The target is the FAD-binding PCMH-type domain of L-gulonolactone oxidase 3 from Arabidopsis thaliana.

Target sequence: KTCHAANVTYPTTEEDLRKAVAYAAEHNLKVKTVTKFSHTIPKLACPSGSDALLISTSKYNSVIEIEPELLTVTADSGVSLRELIEKVEGAGFSIGTSPYWEGVSIGGLISTGSHGSSWSGRGGSVHDHVVGISLVVPANQSEGFAKVVRLEEGRDDTLLNAVKVSLGVLGVISKVKLSIEKA

Starting binder sequence: SSPEQDAIENELADELFEIIKFFILPLSEEQKKVIIDQIVDNLPTIAQLRSMVRINRKILERYPDLSPEVKAIAERFIARTKERIREKKAQQ

Computed backbone of the complex, before any changes:
């Protein structure tokens, strides 16, 4: 069945993403995030009716920032895994093990909850290296109806881990921070 | 827990409350069960499971005018999490 979302937006910045969530929160719209290459959630669930906003991260892919002294990389959630790995390896680092899926975005991979599928087992790959997630959540009117929450390993572990396995449900992921190693 | 940990968990409770209202509440009952079980079953330590219980209790305490549906979701988190703690202890 062809998906006919009434409202689709294509943020290019974190602020664009926050504004999209804020709009949905202010207008009581259901939010569904999609990536160009979603692959493990049973086909994109088309939001029923006109009460939905689809947020595509396909154009939210500009920032990849390596912090060598911290051994981390932070990326926009729409960045493909291939691009991320290439950037990290080009800088002399590695993420350890990395499945190469054509066109899979880092945000999409994290939010699909791959723990119960190809990542099976306790070691997995990219998911085990997630040390931070930035998440856009709804907020009250005085906060502009949405805000960015930054979750860090060691401080926010319970919610960080909940978001990592959420099947794309617990908010809109804006950035993912991964641990890296010298190559 | 320390005052710093309690402050962090208060903030996480407020954030989870908004997530429940905006993202979980609209799901079917079957989907709610799936996401709650997925989250709880994948928390790796008893300490994190206990934190999930505390966070959801803070939601119930801090927002006394909760809709019945939001209250039920927080209570399902607590109930499933306590069950998971018992499962992990039985495996020791």
């Amino acid at each position: 069945k062809t998906c006919h979302a009434a409202n689709v937006t294509y943020p290019t910045t974190e602020e664009d993403l926050r504004k999209a969530v804020a709009y949905a929160a202010e207008h009581n719209l259901k939010v569904k995030t999609v990536t160009k290459f979603s692959h493990t959630i049973p086909k994109l669930a088309c939001p029923s009716g006109s009460d939905a906003l689809l947020i595509s991260t396909s154009k939210y892919n500009s920032v990849i920032e390596i912090e060598p002294e911290l051994l981390t990389v932070t990326a926009d959630s729409g960045v493909s895994l291939r691009e991320l790995i290439e950037k990290v390896e080009g800088a002399g680092f590695s993420i350890g093990t990395s499945p190469y899926w054509e066109g899979v975005s880092i945000g999409g991979l994290i939010s699909t909850g791959s723990h119960g599928s190809s990542w099976s087992g306790r070691g997995g790959s990219v998911h085990d290296h997630v040390v931070g997630i930035s998440l856009v959540v709804p907020a009250n009117q005085s906060e502009g109806f949405a805000k960015v929450v930054r979750l860090e390993e060691g401080r926010d572990d319970t919610l960080l881990n909940a978001v990592k396995v959420s099947l794309g449900v617990l908010g809109v992921i804006s950035k993912v921070k991964l641990s890296i190693e010298k190559a | 827990s320390s005052p710093e940990q309690d402050a962090i968990e208060n903030e996480l409770a407020d954030e989870l409350f908004e997530i429940i209202k905006f993202f979980i509440l609209p799901l079917s009952e079957e989907q709610k069960k799936v996401i709650i079980d997925q989250i709880v079953d994948n928390l790796p330590t008893i300490a994190q499971l206990r934190s999930m219980v505390r966070i959801n209790r803070k939601i119930l305490e801090r927002y006394p005018d909760l809709s019945p549906e939001v209250k039920a979701i927080a209570e399902r988190f607590i109930a499933r999490t306590k069950e998971r703690i018992r499962e992990k202890k039985a495996q020791q």

All structures and binding effects here come from computation rather than measurement.

## Variant 1

Q: Glu15, in the binder's first helix, rests against target Val149. What does the mutation E15H do?

A: It is predicted to boost binding greatly, and this variant becomes the running best. His15 still touches Val149, so the likely gain is a largely neutral ring replacing a negative charge beside a hydrophobic side chain.

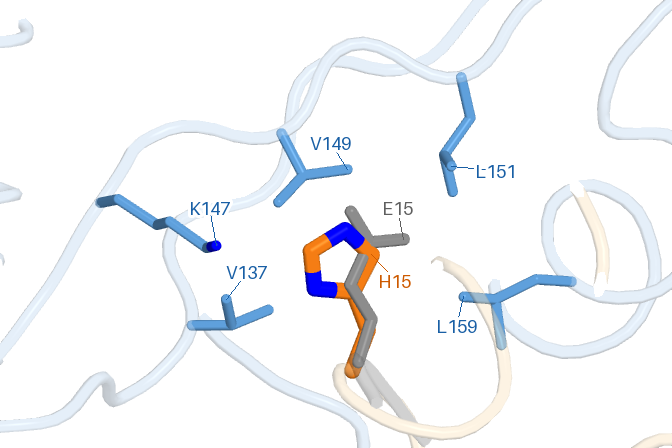
E15H, with the old side chain gray, the new one orange, and target residues including Val149 and Leu151 blue. These views use one predicted model apiece and draw its polar contacts as dashes; the text goes by what most predictions agree on, which may be fewer bonds.

## Variant 2

Q: Binder Ile8 and Glu18 (helix 1) touch target Arg155 and Pro138, respectively, while Ile39 (helix 2) meets target Ala162 and Leu170. How do I8D, E18M and I39M fare together?

A: They rank far worse than the running best and are dropped. The binder cannot be placed reliably, so contacts cannot identify the cause.

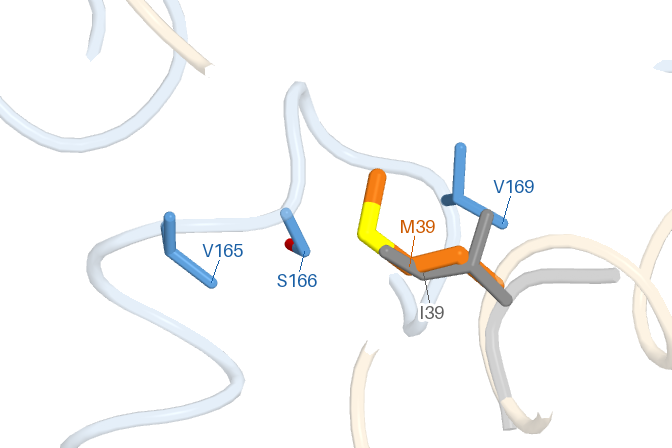
I39M near target Val165, Ser166 and Val169, with the old binder overlaid on the new pose.

## Variant 3

Q: Binder Glu11 (helix 1) forms a salt bridge with target Arg155, His15 touches target Val149, and Asn42 (helix 2) touches target Val165. What follows from E11Q, H15I and N42V?

A: The set is predicted to be harmful and is discarded. Ile15 adds target Leu159 and Val42 adds target Asn161, but Gln11 only hydrogen-bonds to Arg155, which binder Ile8 no longer touches. Losing the charge pair or the histidine may outweigh the added packing.

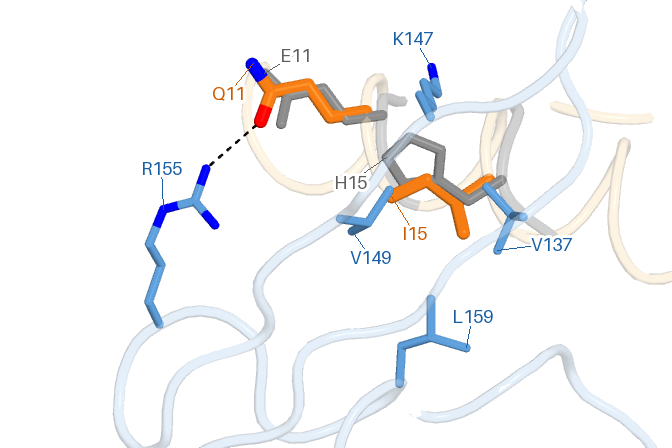
H15I and E11Q near target Val149, Arg155 and Leu159.

## Variant 4

Q: Binder Glu18 touches target Pro138, Ile35 (helix 2) lies against target Ser166, Leu167 and Val169, and Ser51 (helix 3) hydrogen-bonds to target Thr158. Where do E18A, I35L and S51K rank?

A: They rank worse, so the running best stands. Ala18 keeps Pro138, but Leu35 loses Leu167 and Lys51 touches Thr158 without the hydrogen bond. Binder Glu11 also loses its salt bridge. Any of these losses could contribute.

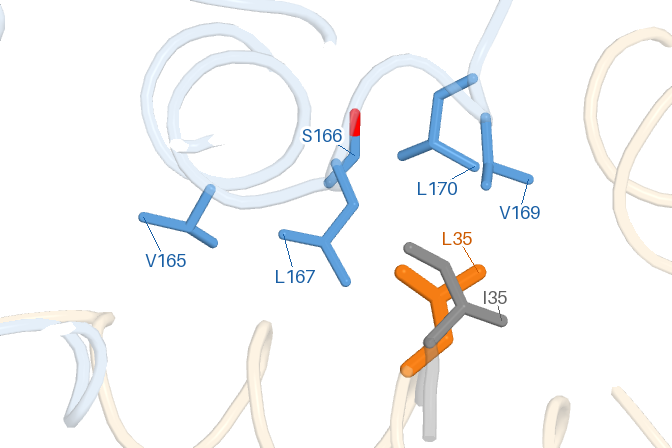
I35L beside target Ser166, Leu167 and Val169.

## Variant 5

Q: Binder Phe23 (helix 1) contacts target Val31, Pro138, Val169 and Gly171. Binder Ile39 meets target Ala162 and Leu170, and Leu43, in a binder loop, meets target Thr158. What happens with F23V, I39W and L43N?

A: They are predicted to diminish binding and are not kept. The binder sits differently: Val23 touches target Val137, Trp39 touches target Val169 and hydrogen-bonds to the Leu167 backbone, and Asn43 has no stable partner. Reshaping these hydrophobic side chains probably spoils the original fit.

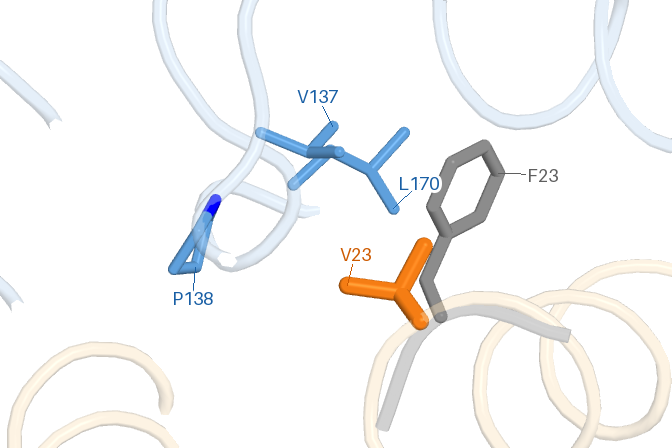
F23V near target Val137, Pro138 and Leu170, with the old binder overlaid on the new pose.

## Variant 6

Q: Binder Glu18 sits against target Pro138, and Ile35 against target Ser166, Leu167 and Val169. How do E18S and I35M compare with the running best?

A: The pair ranks worse and is set aside. Ser18 touches target Val137 instead, Met35 loses Leu167, and binder Ile19, Phe22 and Phe23 each lose some packing. A looser fit may be responsible, though neither mutation is isolated.

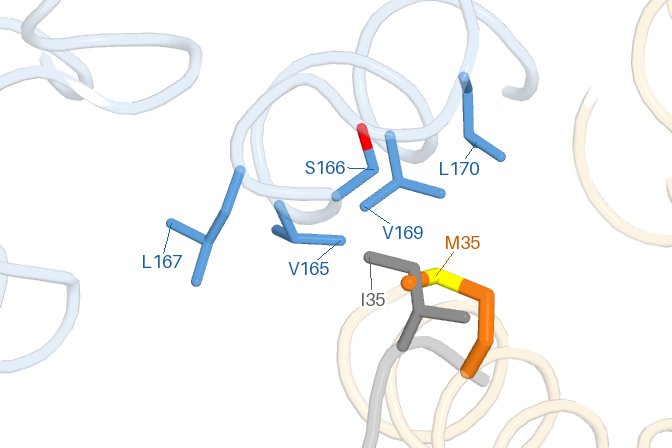
I35M beside target Ser166, Leu167 and Val169.

## Variant 7

Q: Binder Phe22 (helix 1) contacts target Ala24, Ala25, Val31 and Pro138. Its neighbor Phe23 contacts target Val31, Pro138, Val169 and Gly171, and binder Asn42 meets target Val165. What do F22L, F23R and N42S do?

A: They are predicted to be very harmful and are dropped. No dependable binding arrangement emerges. Removing both rings and bringing a charge to a mostly nonpolar patch is a plausible cause.

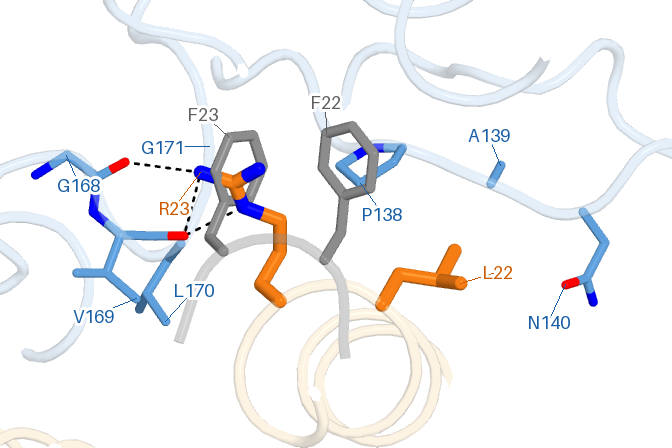
F23R and F22L near target Pro138, Val169 and Leu170.

## Variant 8

Q: Binder Ile39 touches target Ala162 and Leu170, while Leu66, in a binder loop, makes no lasting target contact. What is the effect of I39M with L66A?

A: This variant ranks better and becomes the running best. Met39 keeps the same partners, and Ala66 stays off the interface. The binder shifts: its Leu16 reaches target Leu159, its Asn42 hydrogen-bonds to the backbone of target Asn161, and its Glu18 approaches target Glu143. Contacts with target Ala25 and Val31 are lost. Flexible methionine may allow a better seating, but L66A could also contribute.

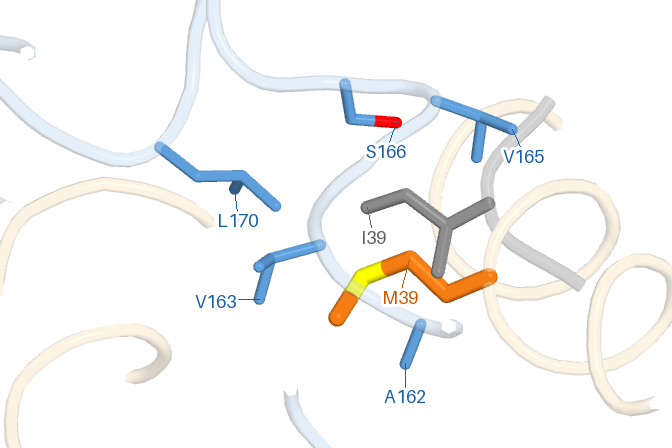
I39M beside target Ala162 and Leu170.

## Variant 9

Q: Binder Glu18 now lies near the like-charged target Glu143, Phe22 touches target Pro138, and Asn42 contacts target Asn161 and Val165. How do E18S, F22Y and N42A fare?

A: Together they are predicted to be helpful, and all three join the running best. Ser18 hydrogen-bonds to target Lys147, Tyr22 covers target Pro138 and Ala139, and Ala42 keeps only Val165. Relief of charge repulsion and broader ring packing are plausible reasons. E18S also appears in variant 6, but with a different companion mutation and before this repulsion arises.

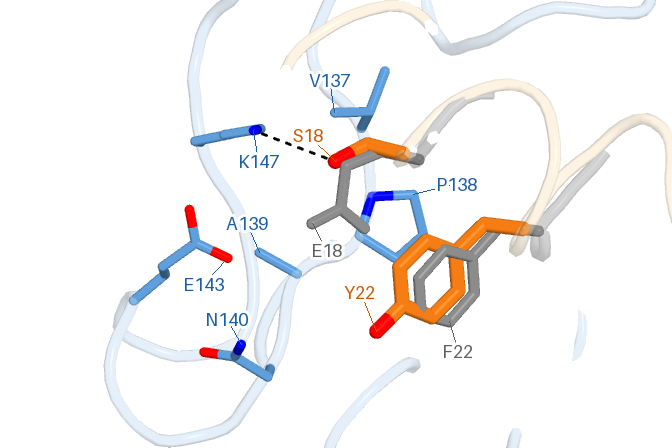
E18S and F22Y near target Pro138, Ala139, Glu143 and Lys147.

## Variant 10

Q: Binder Ser18 hydrogen-bonds to target Lys147. What does S18H do?

A: It ranks about the same, so serine stays. His18 touches target Ala139 and Lys147 and hydrogen-bonds to Glu143, while binder Glu11 nears the like-charged target Asp156. These effects may cancel.

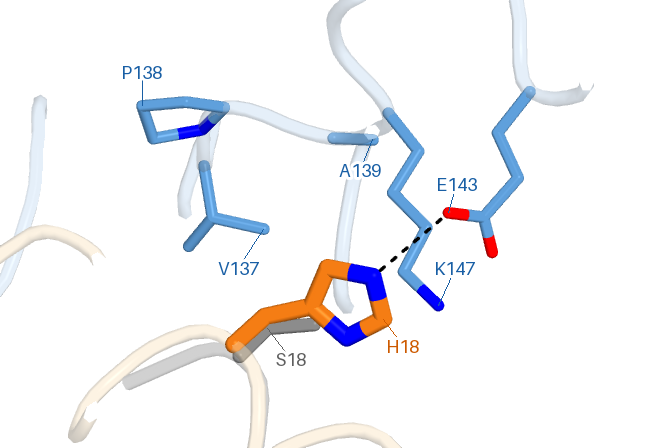
S18H near target Ala139, Glu143 and Lys147.

## Variant 11

Q: Binder Ile35 now rests on target Ser166 and Val169. How does I35F compare?

A: The mutation is predicted to be harmless, without a gain, and is not kept. Phe35 touches the same residues, suggesting that this loop has room for a ring but little use for the extra bulk.

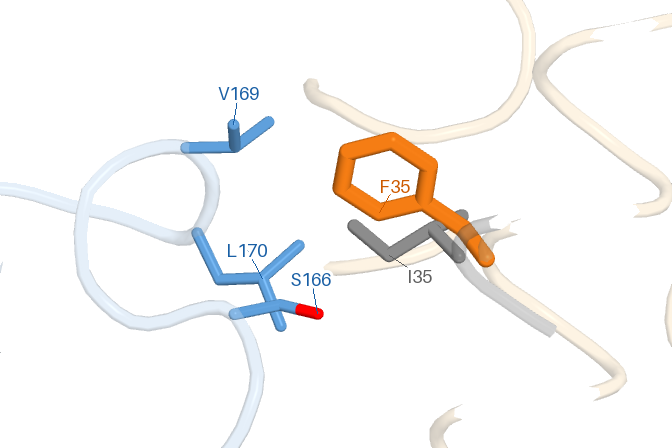
I35F beside target Ser166, Val169 and Leu170.

## Variant 12

Q: Binder Gln48 (helix 3) touches target Asp157 and hydrogen-bonds to target Asn161. What comes of Q48M?

A: Predicted binding is essentially unchanged, and glutamine stays. Met48 keeps Asp157 but loses the hydrogen bond, which apparently contributes little.

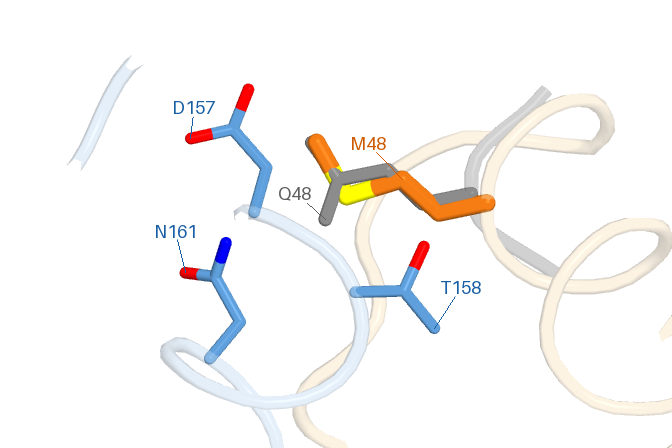
Q48M near target Asp157, Thr158 and Asn161.

## Variant 13

Q: Binder Ile35 meets target Ser166 and Val169, and Ile55 (helix 3) meets target Thr158. What happens with I35S and I55Y?

A: The pair is predicted to diminish binding and is discarded. Ser35 only grazes its partners, while Tyr55 keeps Thr158 and adds packing and a hydrogen bond with target Asp156. Binder Ile8 and Leu16 lose contacts, and Ser18 loses its hydrogen bond. Lost hydrophobic bulk at position 35 is a likely cause, though tyrosine may share the blame.

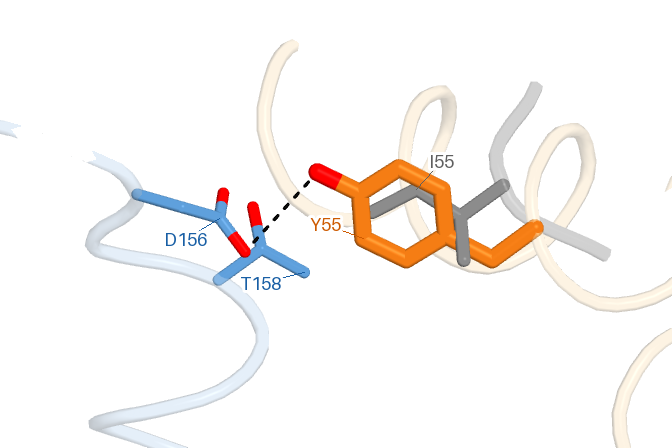
I55Y beside target Asp156 and Thr158.

## Variant 14

Q: Binder Gln48 contacts target Asp157 and Asn161. Where does Q48T rank?

A: It ranks about level with the running best, which is retained. Thr48 touches target Thr158 instead, and binder His15 replaces Ser18 in hydrogen-bonding to target Lys147. Position 48 again appears tolerant.

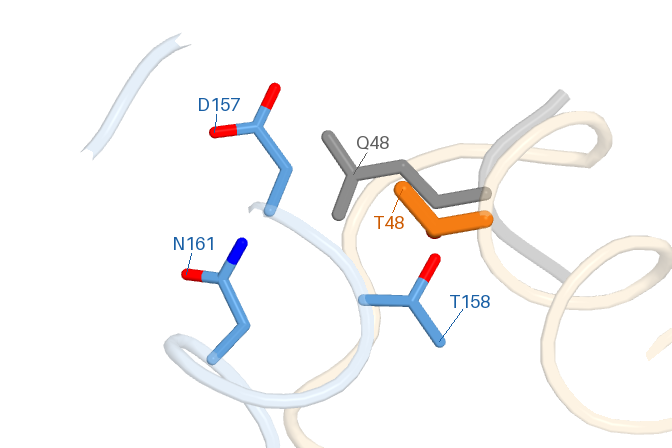
Q48T near target Asp157, Thr158 and Asn161.

## Variant 15

Q: Binder Leu12 (helix 1) lies against target Asp156 and Leu159. What does L12Q do?

A: It is predicted to diminish binding sharply and is rejected. Gln12 finds no consistent partner, and the binder adopts another pose. Leucine probably serves as a hydrophobic anchor that a polar amide cannot replace.

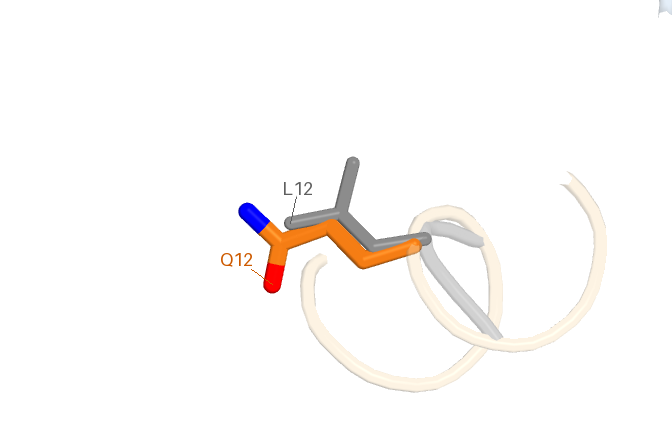
L12Q, with the old binder overlaid on the new pose.

## What the predictions favor

Variant 9 is the overall best. It carries E15H, E18S, F22Y, I39M, N42A and L66A, ranks far better than the start, and has a confidently predicted interface.

Final binder sequence: SSPEQDAIENELADHLFSIIKYFILPLSEEQKKVIIDQMVDALPTIAQLRSMVRINRKILERYPDASPEVKAIAERFIARTKERIREKKAQQ

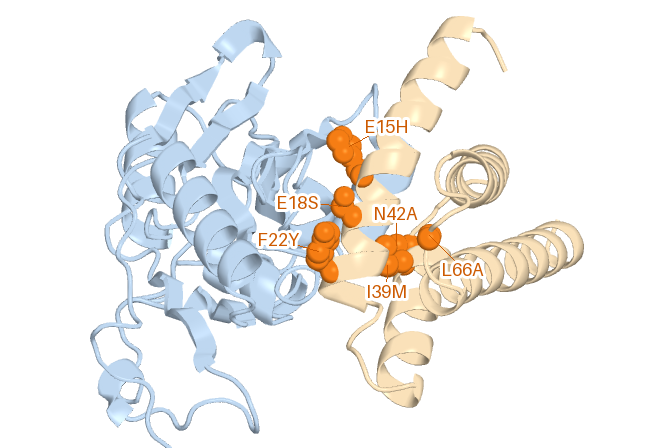
The final complex, with the target pale blue, the binder pale orange, and side chains that differ from the start as orange spheres.

The clearest predicted preferences, each isolated by a single mutation, lie in binder helix 1: leucine over glutamine at 12, against target Leu159, and histidine over glutamate at 15, against target Val149.

Combined mutations suggest, less firmly, aromatic rings at binder positions 22 and 23 around target Pro138, and sizable hydrophobic side chains at 35, 39 and 43 along the target stretch from Thr158 to Leu170. They also favor keeping binder Glu11 paired with target Arg155, and binder Ser51 with target Thr158. Binder position 18 accepts serine or histidine, 35 accepts isoleucine or phenylalanine, and 48 is permissive.

The predictions argue against making the hydrophobic anchors small or polar, and against placing negative charge beside target Val149 or, more tentatively, Glu143.